# Shaping a nanobody interface against a bacterial adhesin

The target was an adhesin from Bacillota, and the binder was a nanobody (VHH) of 126 residues.

Target sequence: MKITNEAKPQIEQVLNDKNAQGLMMEVHESCCGKSPVFALVVFDENDNPELVNGIKVLIPEQYRDLAEKITIDLIDGELFVTGVEEHECCGHHDHDEGHCCHHNE

Starting nanobody: EVQLVESGGGLVQPGGSLRLSCAASGRVPFIPAMAWYRQAPGKGRELVAGITDDGRTEYADSVKGRFTISRDNAKNTLYLQMNSLRPEDTAVYYCAANPNFLLRPNFRNEDDFQYWGQGTLVTVSS

The site centred on target strands, including residues V37 to V41, with helix residues V14 and K18 alongside and acidic residues in a loop. The starting nanobody met this surface mainly through its CDR1 and CDR3 loops. Numbering is sequential along each chain and follows no antibody scheme.

Nothing was measured: all structures and outcomes here were computed predictions. Each candidate changed the nanobody that ranked best at that point, called the current lead, and was compared with it. Changes were carried forward only when a candidate became the lead.

## 1. P99L+L102S

P99L+L102S was expected to leave binding about as it was. In CDR3, leucine 99 only grazed target V37, F38 and A39, as proline had. The smaller, polar serine 102 kept contact with target L79 but lost F38. Meanwhile, binder F101 reached target L79 and binder Y115 reached target H28, which may have offset that loss.

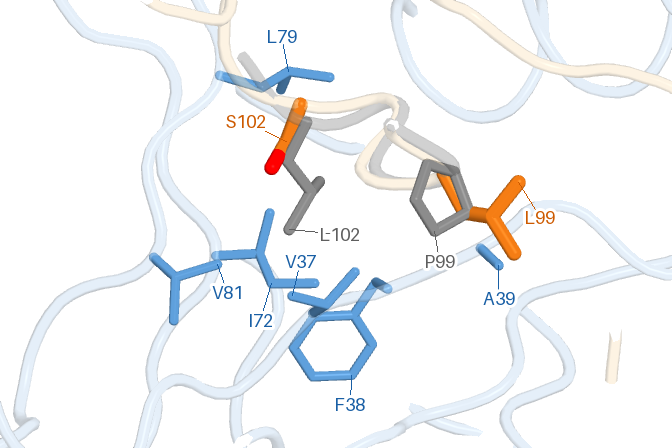
P99L+L102S near target V37, F38, A39 and L79, with old side chains in gray, new ones in orange and target residues in blue. Only one of the repeated predictions is pictured each time, with dashes for its possible hydrogen bonds; only those that persist from model to model count as bonds in the text.

## 2. F101H

Basically, F101H pushed predicted binding downward. This CDR3 phenylalanine had nestled among target V14, L23, F38 and L40, a hydrophobic patch formed by helix and strands. Histidine kept the backbone hydrogen bond with target F38 and reached K18, but no longer packed against L23 or F38. A smaller, more polar ring probably suited the patch less well.

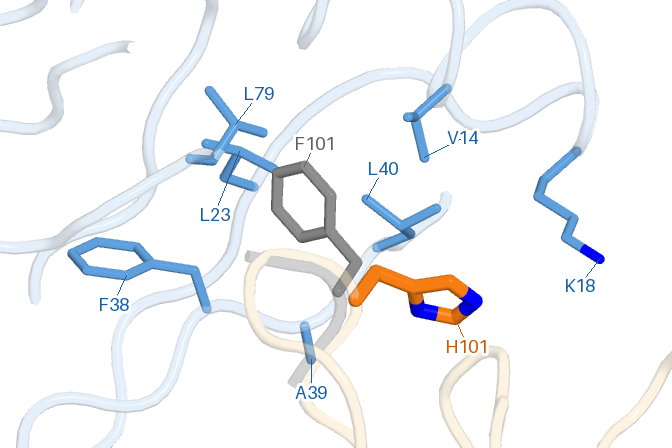
F101H among target V14, K18, L23, F38 and L40.

## 3. P29L+F30Q

When P29L+F30Q was introduced, the modelled complex was about as tight as before. In CDR1, leucine 29 kept contact with target V41, added A20 and formed a backbone hydrogen bond with L40. Glutamine 30 gave up the phenylalanine's packing against target K18 and L40, merely brushing K18. A gain and a loss may have cancelled, although the pair could not establish that.

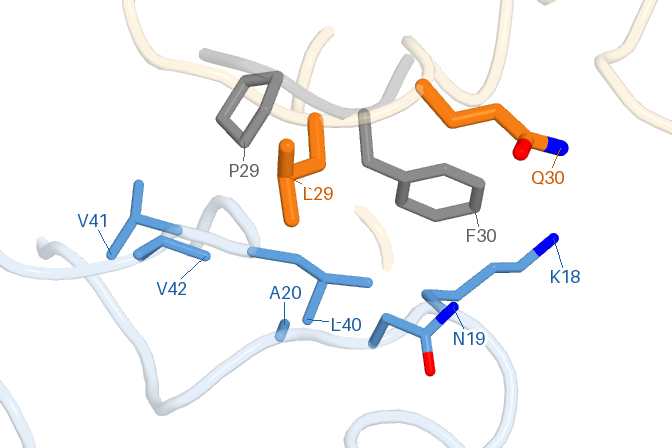
P29L+F30Q beside target K18, A20, L40 and V41.

## 4. P29I

P29I was expected to improve binding, and this candidate became the current lead. Proline had rested against target V41, whereas isoleucine lay against A20 and V42 and made a backbone hydrogen bond with L40. Proline lacks an amide hydrogen and restricts the backbone, so replacing it plausibly helped CDR1 pair with the target strand.

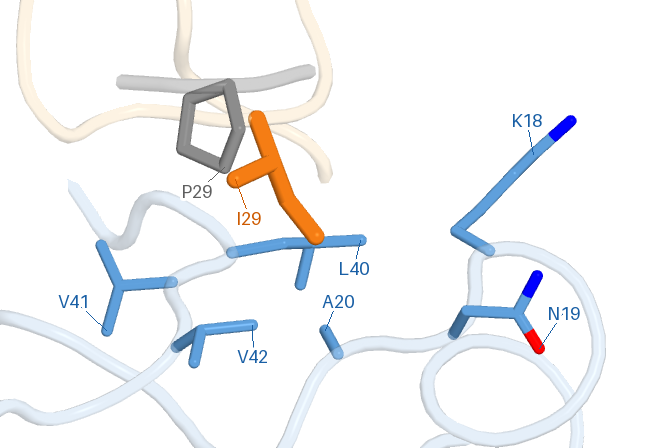
P29I near target A20, L40, V41 and V42.

## 5. V28N

Basically, V28N pushed predicted binding upward, and it joined P29I in the current lead. Valine had touched target A39, while asparagine sat against V42 and bonded to it backbone to backbone. The hydrogen bond with target L40 passed from binder I29 to F30. Binder I29 also left target A20, and binder E1 lost its bond to target E26.

CDR1 thus appeared to shift along the strand. Because the new bonds used main-chain atoms, asparagine may have helped by favoring a different loop shape.

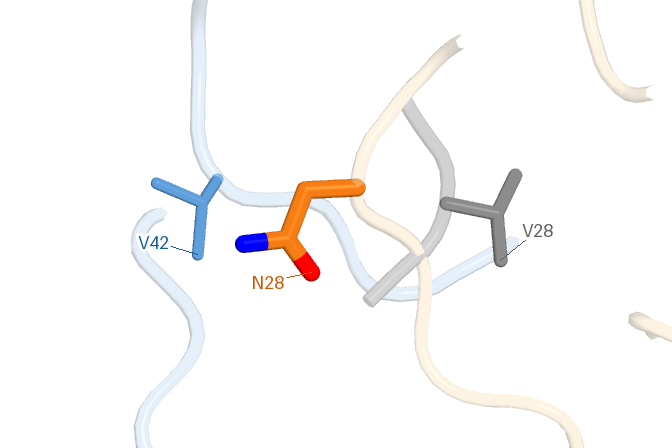
V28N beside target V42, with the old binder laid onto the new pose.

## 6. I29W+D111K

When I29W+D111K was introduced, the complex was predicted to be much weaker. Tryptophan 29 touched target V42 as well as V41, but binder N28 lost its hold on target V42, and binder F30 lost its backbone bond with target L40. In CDR3, lysine 111 kept the aspartate's backbone hydrogen bond to target H28. The bulky ring may have disrupted strand pairing, though the charge reversal could also have contributed.

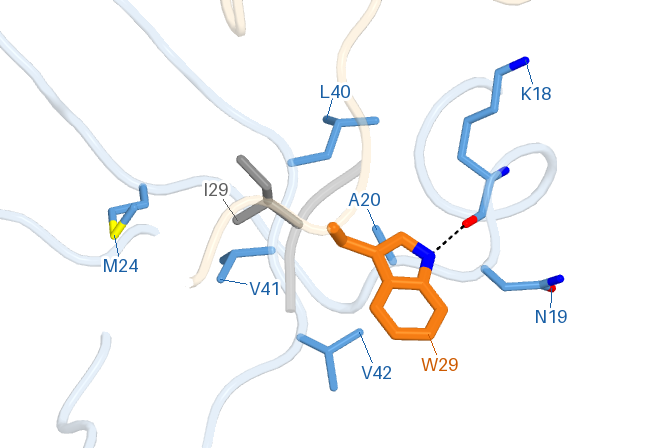
I29W near target M24, L40, V41 and V42.

## 7. N28I

N28I was expected to weaken binding. Isoleucine settled against target M24 and A39, giving up the packing and backbone bond with V42. The bond with target L40 moved back from binder F30 to I29, much as in the earlier arrangement. Both valine and isoleucine at 28 therefore seemed to draw CDR1 toward target A39 and into a less favorable alignment.

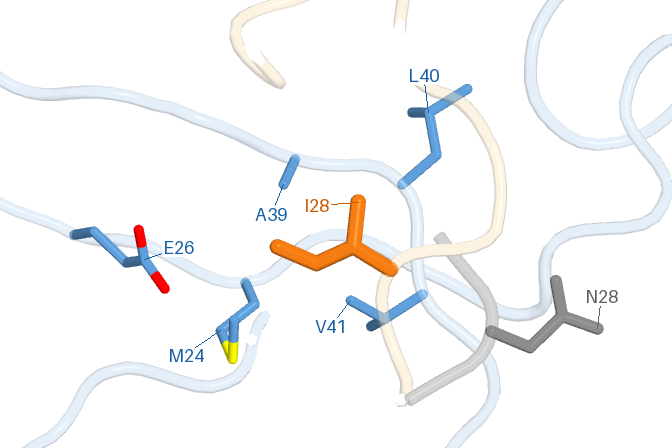
N28I near target M24, A39 and V41, with the old binder superimposed on the new pose.

## 8. I29V+P99V

Basically, I29V+P99V pushed computed binding upward, and both changes entered the current lead. Valine 29 preserved the contact with target V41 using a shorter side chain. Valine 99 packed against target A39, which proline had only skimmed. Elsewhere in CDR3, binder D111 gained target S30, and binder Q114 traded a hydrogen bond to target E26 for contact with V37. Better seating of CDR3 was a plausible reason, but neither change was tested alone.

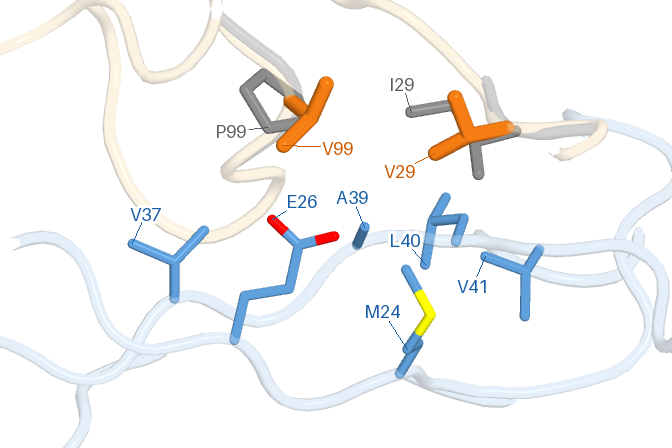
I29V+P99V beside target M24, V37, A39 and V41.

## 9. F30L

When F30L was introduced, the modelled complex was weaker. Leucine retained the packing against target K18 and L40 and the backbone bond with L40, and binder L103 even gained a contact with target N104. The contacts did not explain the decline. Possibly the broad aromatic ring covered the lysine's aliphatic stem and the neighboring leucine more fully.

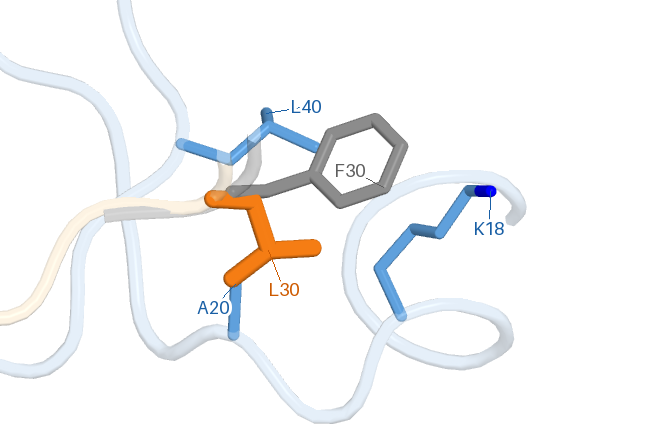
F30L next to target K18, A20 and L40.

## 10. R27L

R27L was expected to weaken binding. This CDR1 arginine had lain against target M24 and V41 while its charged tip formed a salt bridge with D47. Leucine made no lasting contact with the target. Hydrophobic character alone apparently could not replace arginine's reach and positive charge.

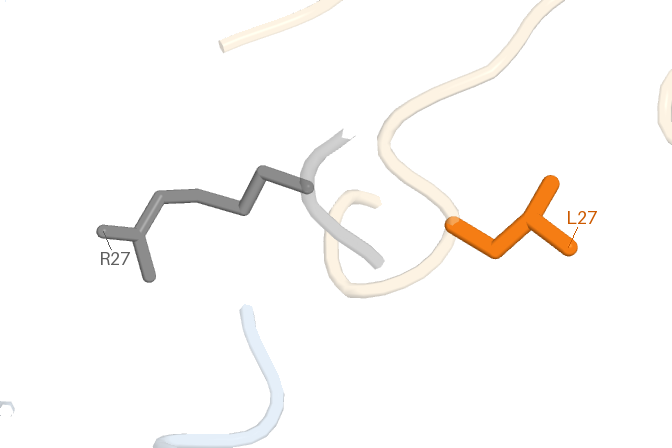
R27L, with the old binder laid onto the new pose and no target residue close enough to draw.

## 11. N100Y

Basically, N100Y pushed predicted binding sharply downward. Tyrosine kept the asparagine's contact with target V37 and added packing and a hydrogen bond with E26. However, other CDR3 contacts disappeared: binder V99 with target A39, binder L102 with target F38, and binder D111 with target S30. The large ring probably gained its own contacts by displacing the loop around it.

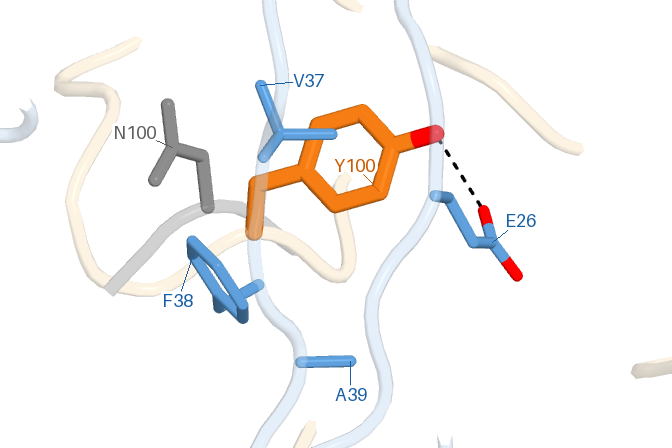
N100Y among target E26, V37, F38 and A39.

## 12. F30V+F101L

When F30V+F101L was introduced, the computed complex was weaker. Valine 30 still met target K18 and L40, and both positions kept their backbone bonds. Leucine 101 held target V14 and L40 but lost packing with L23 and F38, as histidine had. This suggested that size mattered at 101 as well as hydrophobicity, although the effects of the two changes could not be separated.

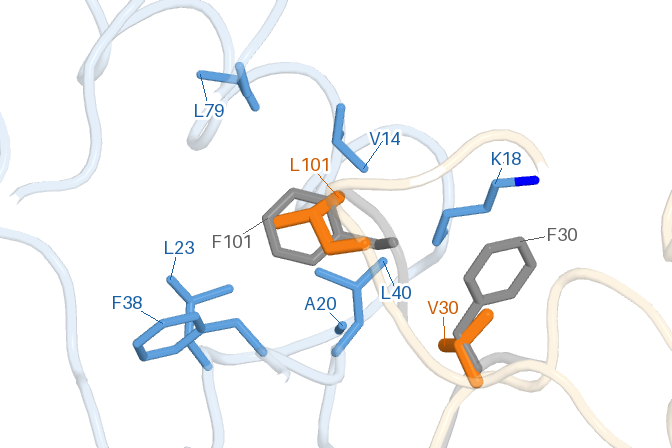
F30V+F101L near target V14, K18, L23, F38 and L40.

## 13. V99W

V99W was expected to weaken binding greatly. Valine had rested against target A39, but the much larger tryptophan made only glancing contact with F38 and A39, and binder L102 came away from target F38. The position probably had room for a modest side chain but could not hold an indole ring without disturbing CDR3.

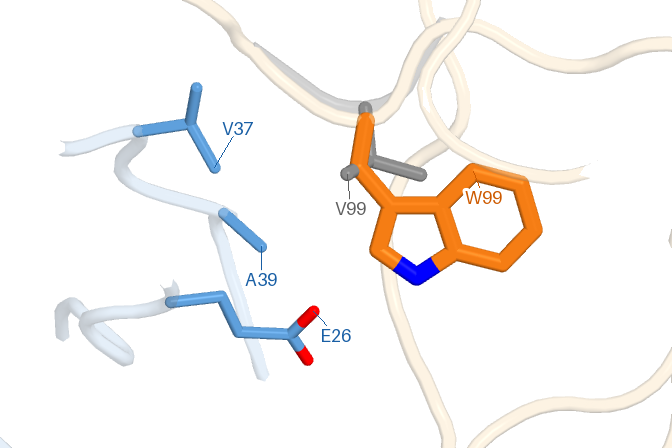
V99W beside target E26, V37 and A39.

## 14. F30Q+F101H

Basically, F30Q+F101H pushed modelled binding far downward. Both new side chains formed hydrogen bonds to the target backbone, glutamine at K18 and histidine at L40. Yet position 30 lost its packing and its backbone pairing with target L40, and position 101 stopped packing against target V14, L23 and F38. Binder N28 also lost its bond with target V42. The new polar bonds apparently could not repay the loss of hydrophobic burial and strand pairing.

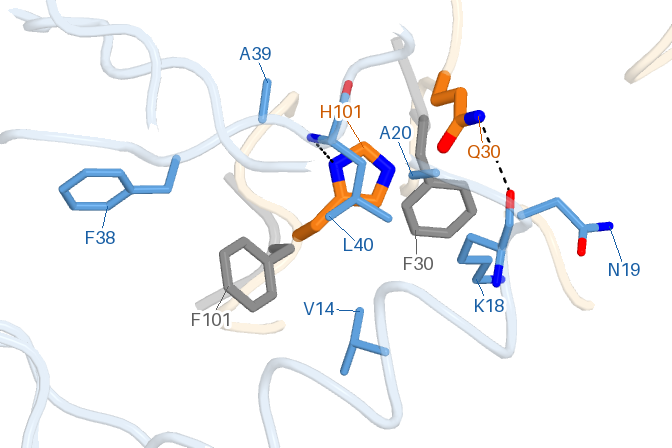
F30Q+F101H among target V14, K18, F38 and L40.

## 15. R27D

When R27D was introduced, the complex was predicted to be weaker. Aspartate lost the salt bridge with target D47 and the packing against M24 and V41, and found no stable partner. Repulsion from the acidic loop was possible, but neutral leucine had also fared worse, so losing arginine's contacts was the simpler explanation.

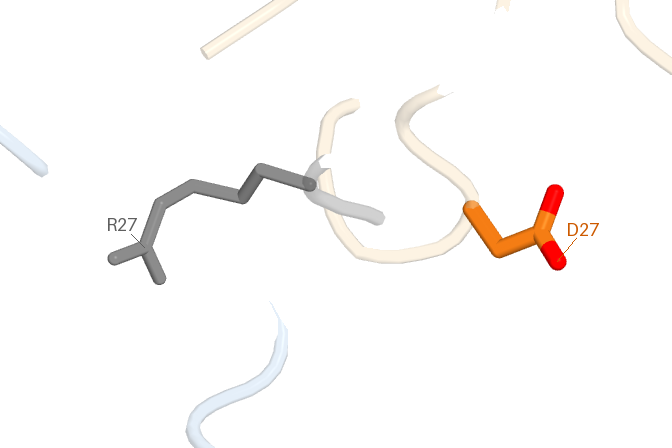
R27D, with the old binder superimposed on the new pose and no target residue near enough to show.

## 16. D111F+F113L

D111F+F113L was expected to leave binding essentially unchanged, so the current lead stayed. Phenylalanine 111 kept the contact with target S30 and added C31, while position 113 had no persistent target contact with either side chain. Extra contact with this target loop brought no evident benefit in this pairing.

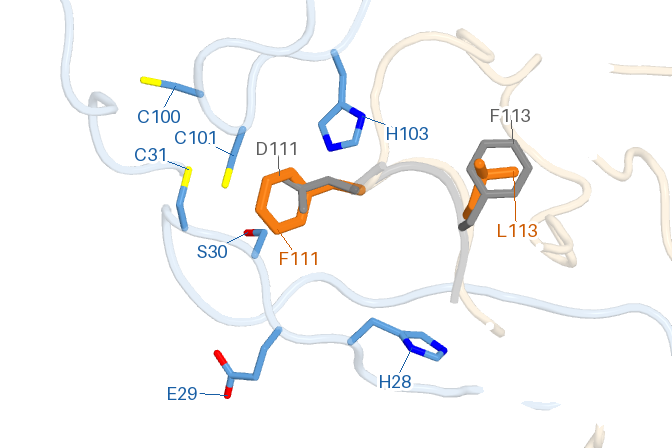
D111F+F113L near target H28, S30 and C31.

## The best design and what the target wanted

The best design was candidate 8, which differed from the start by V28N+P29V+P99V and was predicted to bind far better. Its interface was modelled with confidence.

Final nanobody: EVQLVESGGGLVQPGGSLRLSCAASGRNVFIPAMAWYRQAPGKGRELVAGITDDGRTEYADSVKGRFTISRDNAKNTLYLQMNSLRPEDTAVYYCAANVNFLLRPNFRNEDDFQYWGQGTLVTVSS

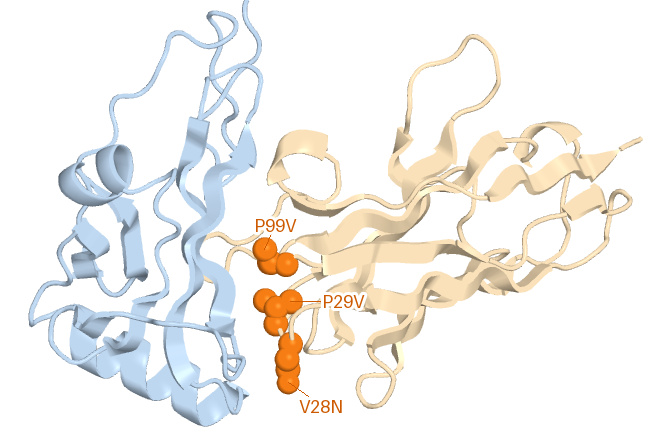
The whole final complex, with the target in pale blue, the binder in pale orange and the side chains of V28N+P29V+P99V as orange spheres.

The predictions favored a binder that paired its backbone with the target's, joining binder N28, F30 and F101 to target V42, L40 and F38, respectively. They favored phenylalanine at 101 to fill the hydrophobic patch, phenylalanine at 30 to cover target K18 and L40, and a long, positive arginine at 27 to reach target D47. Around these, the preferred combination was asparagine at 28 and 100 with compact valines at 29 and 99. Binder D53 also formed a salt bridge with target K18, and binder Y115 a hydrogen bond with target E26, but neither was varied.

The predictions disfavored branched hydrophobic residues at 28, loss of the arginine at 27 and, in most candidates, smaller or polar replacements for either interface phenylalanine. Candidates with bulky aromatics at 99 or 100, or at 29 alongside D111K, fared especially poorly. Overall, the predictions favored side chains that fitted their own site while leaving the surrounding loop seated along the target strand.